# Designing an antibody for the edge of an HMA domain

The surface this antibody covers combines an acid-rich helix with a neighbouring strand and loops bearing several hydrophobic side chains. It belongs to an HMA domain-containing protein from Halalkalibacter. All structures and binding changes here are a computational model's predictions, not experimental observations.

Target sequence: MKNVSLQVEKMSCGHCIPTVEEALMTVHGVIMVKGNENNDLVQVQYDETITDLYELQDAVRESGYLII

Starting antibody Fv: VH: QVQLVQSGAEVKKPGSSVKVSCKASGYSFTKYLIHWVRQAPGQGLEWIGWIYPKNGNTEYNEKFKGKATITADESTNTAYMELSSLRSEDTAVYYCARLKTSSGNTYWGQGTLVTVSS VL: DIQMTQSPSTLSASVGDRVTITCRSSQSNENENIVDYREWYQQKPGKAPKLLIYKESKLASGVPARFSGSGSGTEFTLTISSLQPDDFATYYCFQTTVRYATFGQGTKVEVK

Numbering runs sequentially along each chain. Antibody residues are marked heavy-chain or light-chain, and all others belong to the target. Each design is built on and compared with the current lead, initially the starting antibody.

## The helix and the adjoining strand

Problem: Light-chain V35, in CDR-L1, rests against target L53 and Y54, and its backbone hydrogen-bonds to Q57. What does V35E do?

Solution: The design is predicted to bind far more weakly, with no reliable placement on the target. A charged group probably suits this hydrophobic patch poorly.

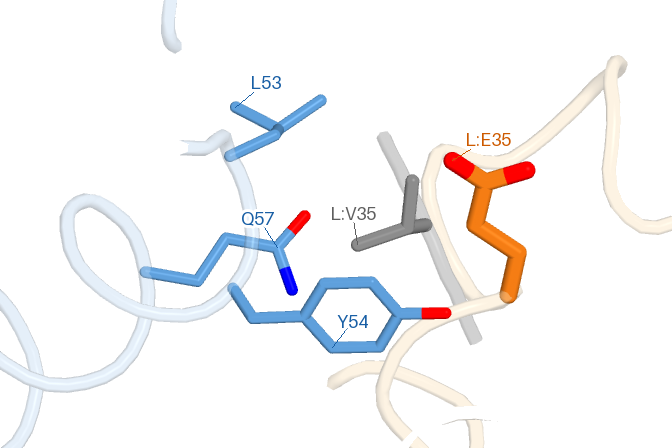
Light-chain V35E laid onto the earlier design's pose by target L53, Y54 and Q57, with the old side chain gray, the new orange and the target blue. These views use one predicted model apiece and draw its polar contacts as dashes; the text goes by what most predictions agree on, which may be fewer bonds.

Problem: Heavy-chain Y32 grazes target E62, while heavy-chain S102, in CDR-H3, touches Y54 and hydrogen-bonds to D58 through side chain and backbone. How do heavy-chain Y32T and S102T fare together?

Solution: The pair is predicted to be harmless but brings no gain, so the lead stays. Heavy-chain T32 still grazes E62. Heavy-chain T102 reaches E55 and keeps the side-chain bond to D58, though not the backbone one, plausibly an even trade.

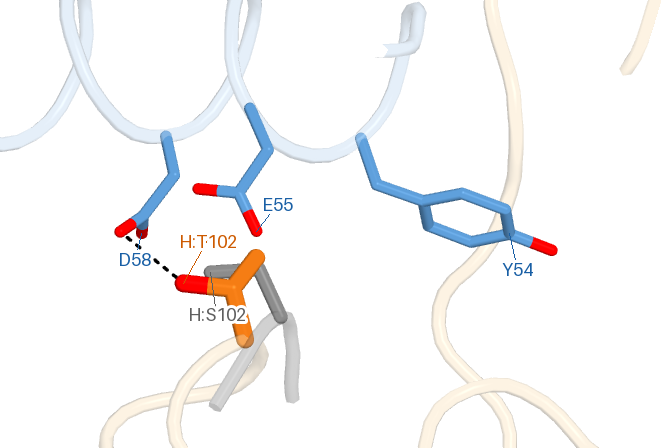
Heavy-chain S102T with target Y54, E55 and D58.

Problem: Heavy-chain L33 lies against target R61. Light-chain Y37 contacts Y54 and D58 and hydrogen-bonds to Q57 and D58. What follows from heavy-chain L33R with light-chain Y37W?

Solution: The design ranks far lower, and its position on the target is uncertain. The arginine may repel R61, or the tryptophan may crowd the helix; their effects cannot be separated.

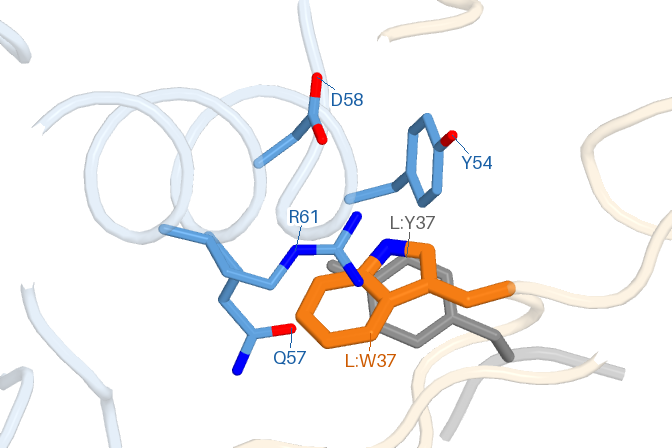
Light-chain Y37W with target Y54, Q57, D58 and R61.

Problem: What if light-chain Y37, with its bonds to target Q57 and D58, is changed alone, by Y37N?

Solution: Predicted binding is about the same, and the lead stays. Asparagine touches only Y54, losing both bonds, while the binder makes new contacts with E55 and E62 and loses others. The contacts do not readily explain this tolerance.

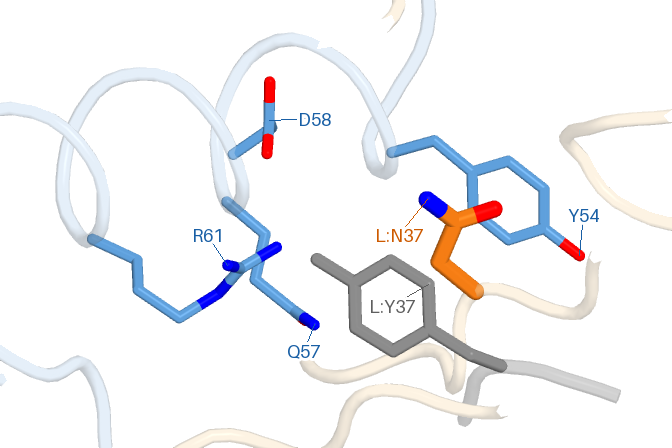
Light-chain Y37N with target Y54, Q57, D58 and R61.

Problem: Heavy-chain K100 forms salt bridges with target D58 and E62. Light-chain N33 lies along V4 and S5, bonding to the S5 backbone. What do heavy-chain K100R and light-chain N33G do?

Solution: The design ranks about level and is not kept. The arginine loses both bridges and sits near the like-charged R61, and the glycine only skims the target. New hydrophobic contacts, light-chain I34 with I68 and light-chain V98 with L66, may compensate.

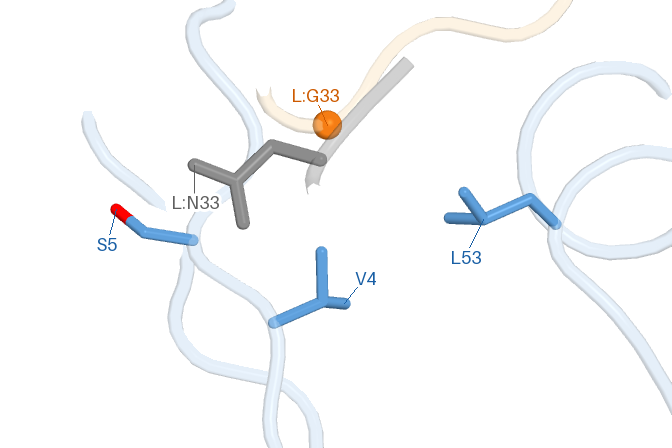
Light-chain N33G with target V4, S5 and L53.

Problem: How does light-chain V35T affect the valine's seat against target L53 and Y54?

Solution: It is predicted to be harmful, and no dependable pose emerges. Threonine has nearly valine's shape, so this result and the glutamate's suggest a preference for a nonpolar side chain.

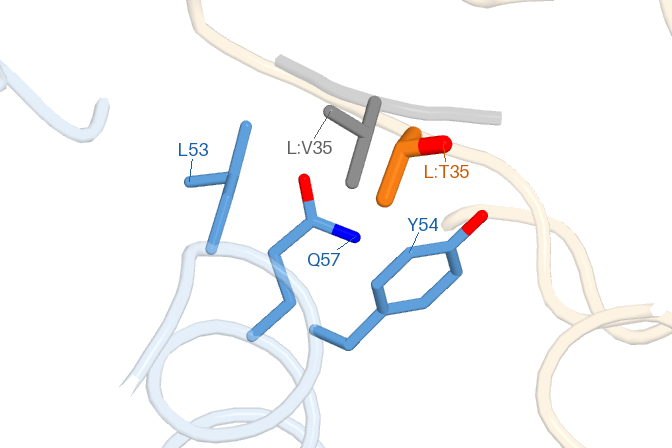
Light-chain V35T with target L53, Y54 and Q57.

## Around the two ends of the helix

Problem: Heavy-chain Y52, in CDR-H2, rests on target G64, just past the helix. What does Y52E do?

Solution: The design ranks about the same, leaving the lead in place. Glutamate hydrogen-bonds to the G64 backbone, perhaps making up for the lost ring contact.

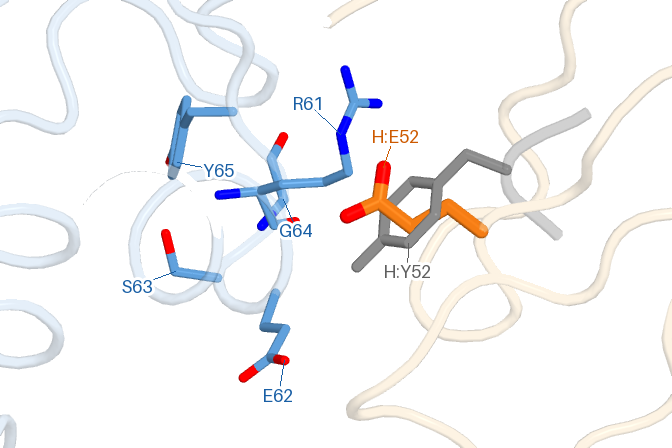
Heavy-chain Y52E with target R61, E62, S63, G64 and Y65.

Problem: Light-chain D36 only brushes target Y54. How does D36I fare?

Solution: It is predicted to be harmless, without displacing the lead. Isoleucine is just as peripheral, which probably explains why the change in chemistry matters so little.

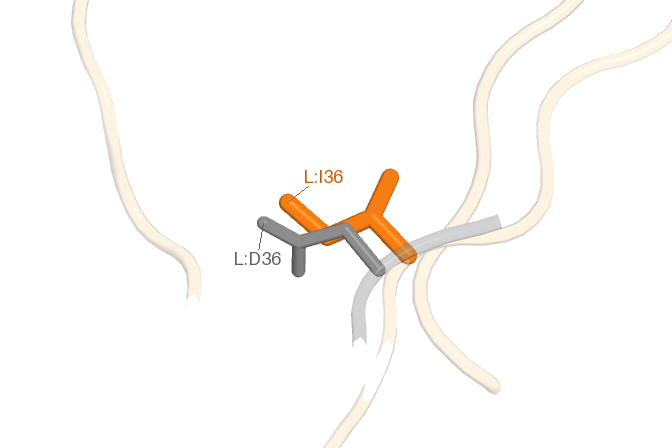
Light-chain D36I, with no target residue close enough to be drawn.

Problem: Light-chain K55, in CDR-L2, touches target Y54 and forms salt bridges with D52 and E55. What happens when K55R joins light-chain Y37W, which replaces the tyrosine bonded to Q57 and D58?

Solution: The design is predicted to bind more weakly and has no trustworthy pose. Tryptophan appears in both this design and an earlier low-ranking one, making its bulk a suspect, but it is never tested alone.

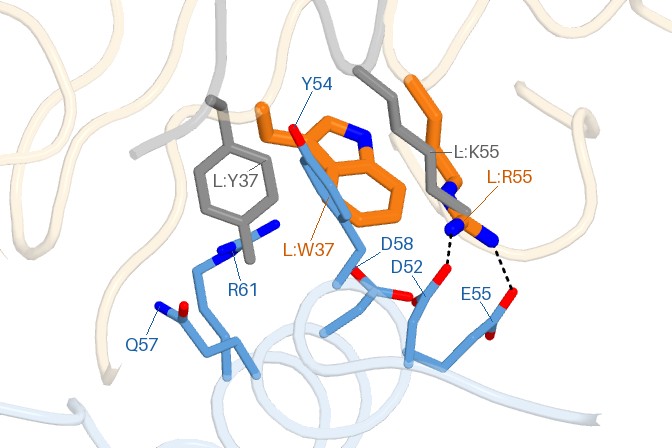
Light-chain Y37W and K55R with target D52, Y54, E55, Q57, D58 and R61.

## The loops beside the helix

Problem: Heavy-chain N57, in CDR-H2, scarcely reaches target M11. What does N57R do?

Solution: The design is predicted to bind more tightly and becomes the current lead. Arginine forms a salt bridge with E9 and lies against L66. Its length and positive tip likely let it serve both an acidic and a hydrophobic neighbour.

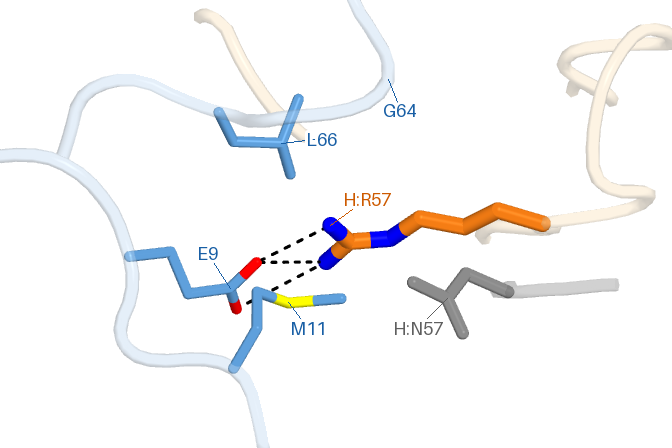
Heavy-chain N57R with target E9, M11, G64 and L66.

## The helix face

Problem: In the current lead, heavy-chain S102 touches target D58 and bonds to it through its backbone. What comes of S102D?

Solution: The design ranks lower. Aspartate holds no stable target contact, and light-chain hydrogen bonds to S5 and Q57 disappear. Repulsion from D58 is the likely cause.

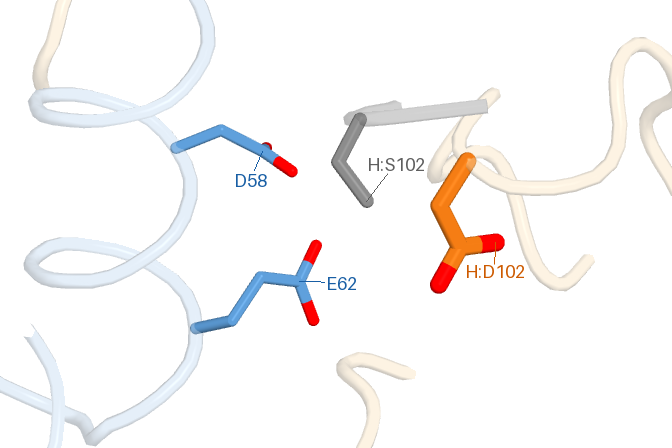
Heavy-chain S102D with target D58 and E62.

Problem: Heavy-chain T101, in CDR-H3, makes only glancing contact with target D58. How does T101H fare?

Solution: It is predicted to be helpful and is carried into the current lead. Histidine merely brushes D58 and R61. Light-chain V98 gains a contact with L66, while light-chain Y37 loses one with R61. The effect may be indirect, as these contacts offer no clear explanation.

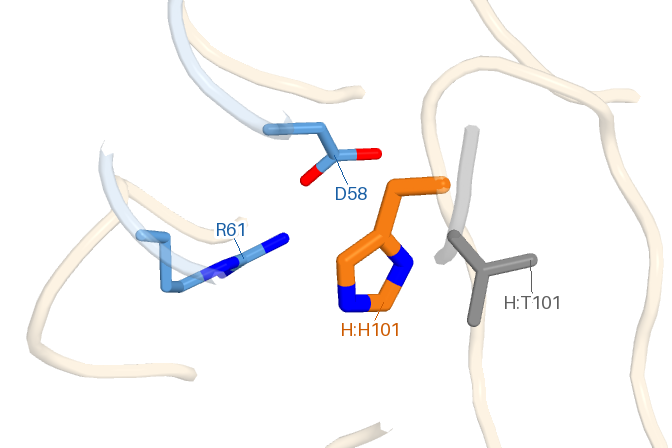
Heavy-chain T101H with target D58 and R61.

Problem: Light-chain Y37 now touches target Y54 and D58 and hydrogen-bonds to Q57 and the Y54 backbone. What does Y37L do?

Solution: The design is predicted to bind far more weakly. Leucine keeps only the Y54 contact. Asparagine also lost the bonds yet was tolerated in the starting antibody, so the position may favor a polar group more than any particular bond.

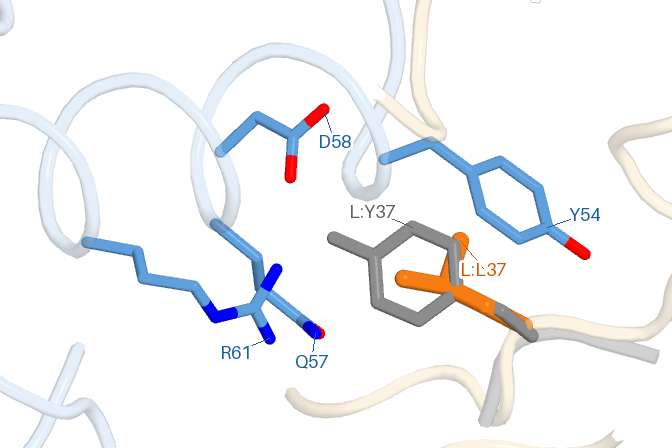
Light-chain Y37L with target Y54, Q57, D58 and R61.

Problem: Light-chain V98, in CDR-L3, contacts target Q57 and L66, and its backbone bonds to R61. What is the effect of V98E?

Solution: The design ranks alongside the lead and is not adopted. Glutamate forms a salt bridge with R61, bonds to Q57 and touches L66 and I67. The cost of stripping water from its charge may cancel these gains.

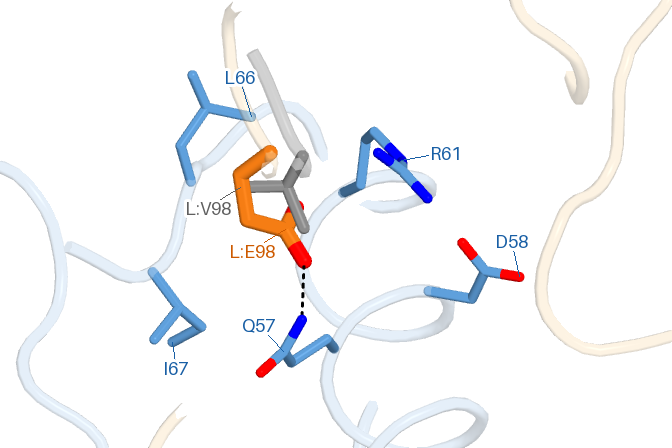
Light-chain V98E with target Q57, D58, R61, L66 and I67.

## Across the helix and its flanking loops

Problem: Heavy-chain Y52 now spans target E62, S63 and G64, bonding to the E62 backbone. Heavy-chain S102 touches Y54, E55 and D58, bonding to D58 through side chain and backbone. What do heavy-chain Y52L and S102A do together?

Solution: The design ranks higher, and both substitutions enter the current lead. Leucine rests on E62, heavy-chain K54 takes over the bond to its backbone, and heavy-chain W50 gains contact with R61. Alanine keeps the serine's contacts except the side-chain bond. Smaller residues may let the loops settle better, though neither substitution can be credited alone.

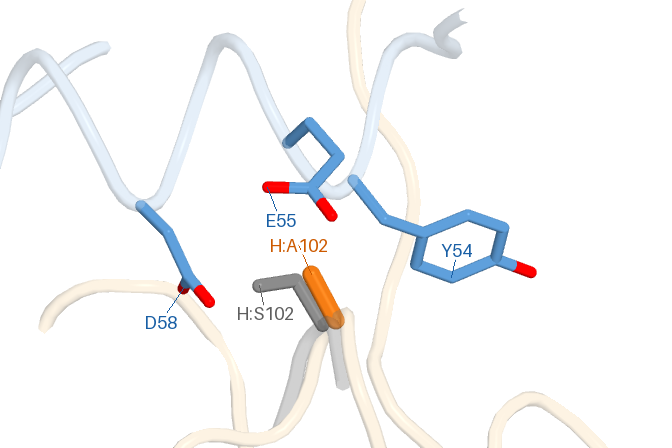
Heavy-chain S102A with target Y54, E55 and D58.

Problem: Heavy-chain R57 pairs with target E9, touches L66 and bonds to the G64 backbone. Light-chain Y37 hydrogen-bonds to Y54, Q57 and D58. How do heavy-chain R57N and light-chain Y37F fare?

Solution: Predicted binding is far weaker. Asparagine keeps only the G64 bond, and phenylalanine lies against the helix without hydrogen bonds. Undoing the helpful arginine and removing the hydroxyl may both contribute.

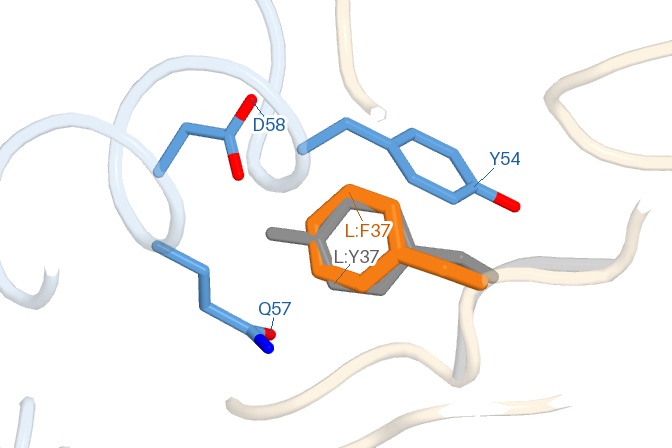
Light-chain Y37F with target Y54, Q57 and D58.

Problem: What if heavy-chain R57Y replaces the arginine that engages target E9, G64 and L66, while light-chain D36S alters a residue that only brushes Y54?

Solution: The pair is predicted to be harmful. Tyrosine contacts M11 and L66 but loses the salt bridge and the G64 bond. Serine stays peripheral, so the missing arginine is the likelier cause.

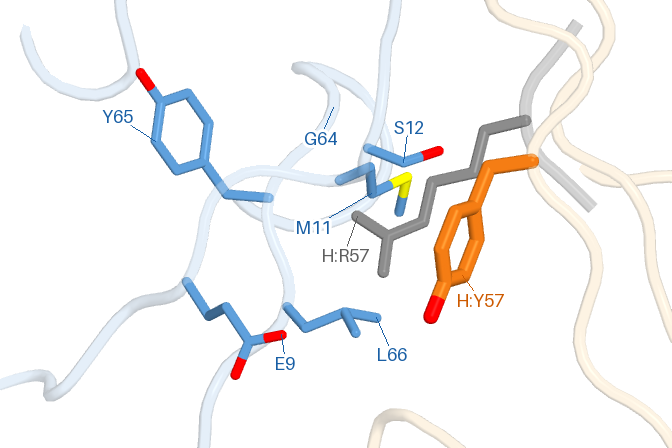
Heavy-chain R57Y with target E9, M11, S12, G64, Y65 and L66.

Problem: Heavy-chain S28 has no lasting target contact, and heavy-chain L52 rests on target E62. What follows from heavy-chain S28T and L52G?

Solution: The design ranks about the same, and the lead stands. Neither new residue holds a contact. Heavy-chain K54 and R57 lose their bonds to E62 and G64, but heavy-chain L33 and N55 form new ones, apparently compensating.

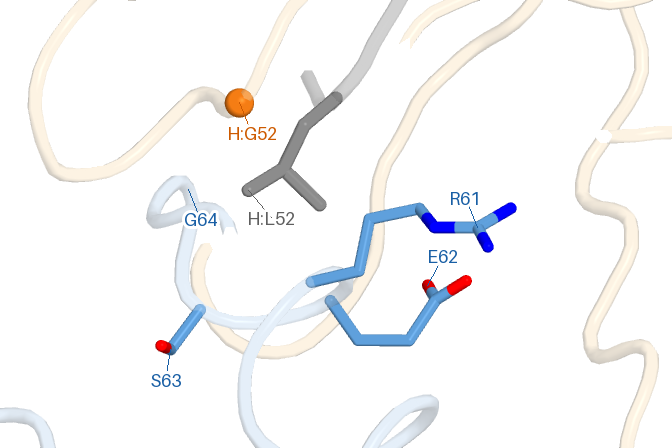
Heavy-chain L52G with target R61, E62, S63 and G64.

## The whole interface

The best design carries heavy-chain Y52L, N57R, T101H and S102A. It is predicted to bind far more tightly than the starting antibody, with a confidently modelled interface.

Final sequence: VH: QVQLVQSGAEVKKPGSSVKVSCKASGYSFTKYLIHWVRQAPGQGLEWIGWILPKNGRTEYNEKFKGKATITADESTNTAYMELSSLRSEDTAVYYCARLKHASGNTYWGQGTLVTVSS VL: DIQMTQSPSTLSASVGDRVTITCRSSQSNENENIVDYREWYQQKPGKAPKLLIYKESKLASGVPARFSGSGSGTEFTLTISSLQPDDFATYYCFQTTVRYATFGQGTKVEVK

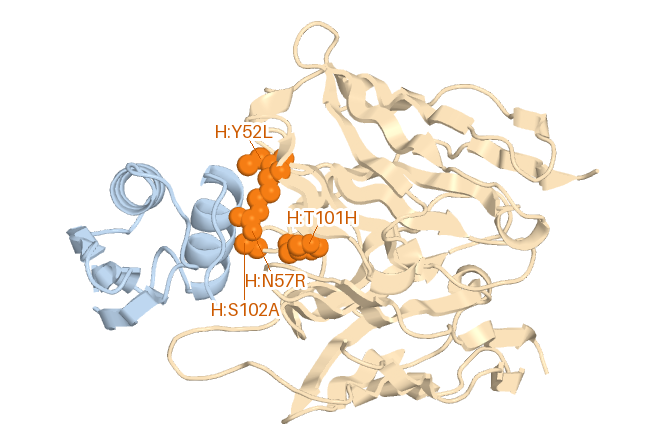
The final complex, with the target pale blue, the binder pale orange and side chains that differ from the start as orange spheres.

The predictions favor a long, positive side chain at heavy-chain 57, reaching target E9 across L66. Along the helix they favor nonpolar valine at light-chain 35 against L53 and Y54, tyrosine at light-chain 37 beside Q57 and D58 (with asparagine tolerated), a small uncharged residue at heavy-chain 102, and histidine over threonine at heavy-chain 101.

Light-chain K55 and R99 and heavy-chain K100 supply further salt bridges to the target's acids, though none is tested alone. Heavy-chain 52 and light-chain 36 and 98 appear more accommodating.

The predictions argue against an acid facing D58 from heavy-chain 102, polar or charged groups at light-chain 35, and leucine at light-chain 37. Tryptophan and phenylalanine at that last position also look unfavorable, though only in paired substitutions.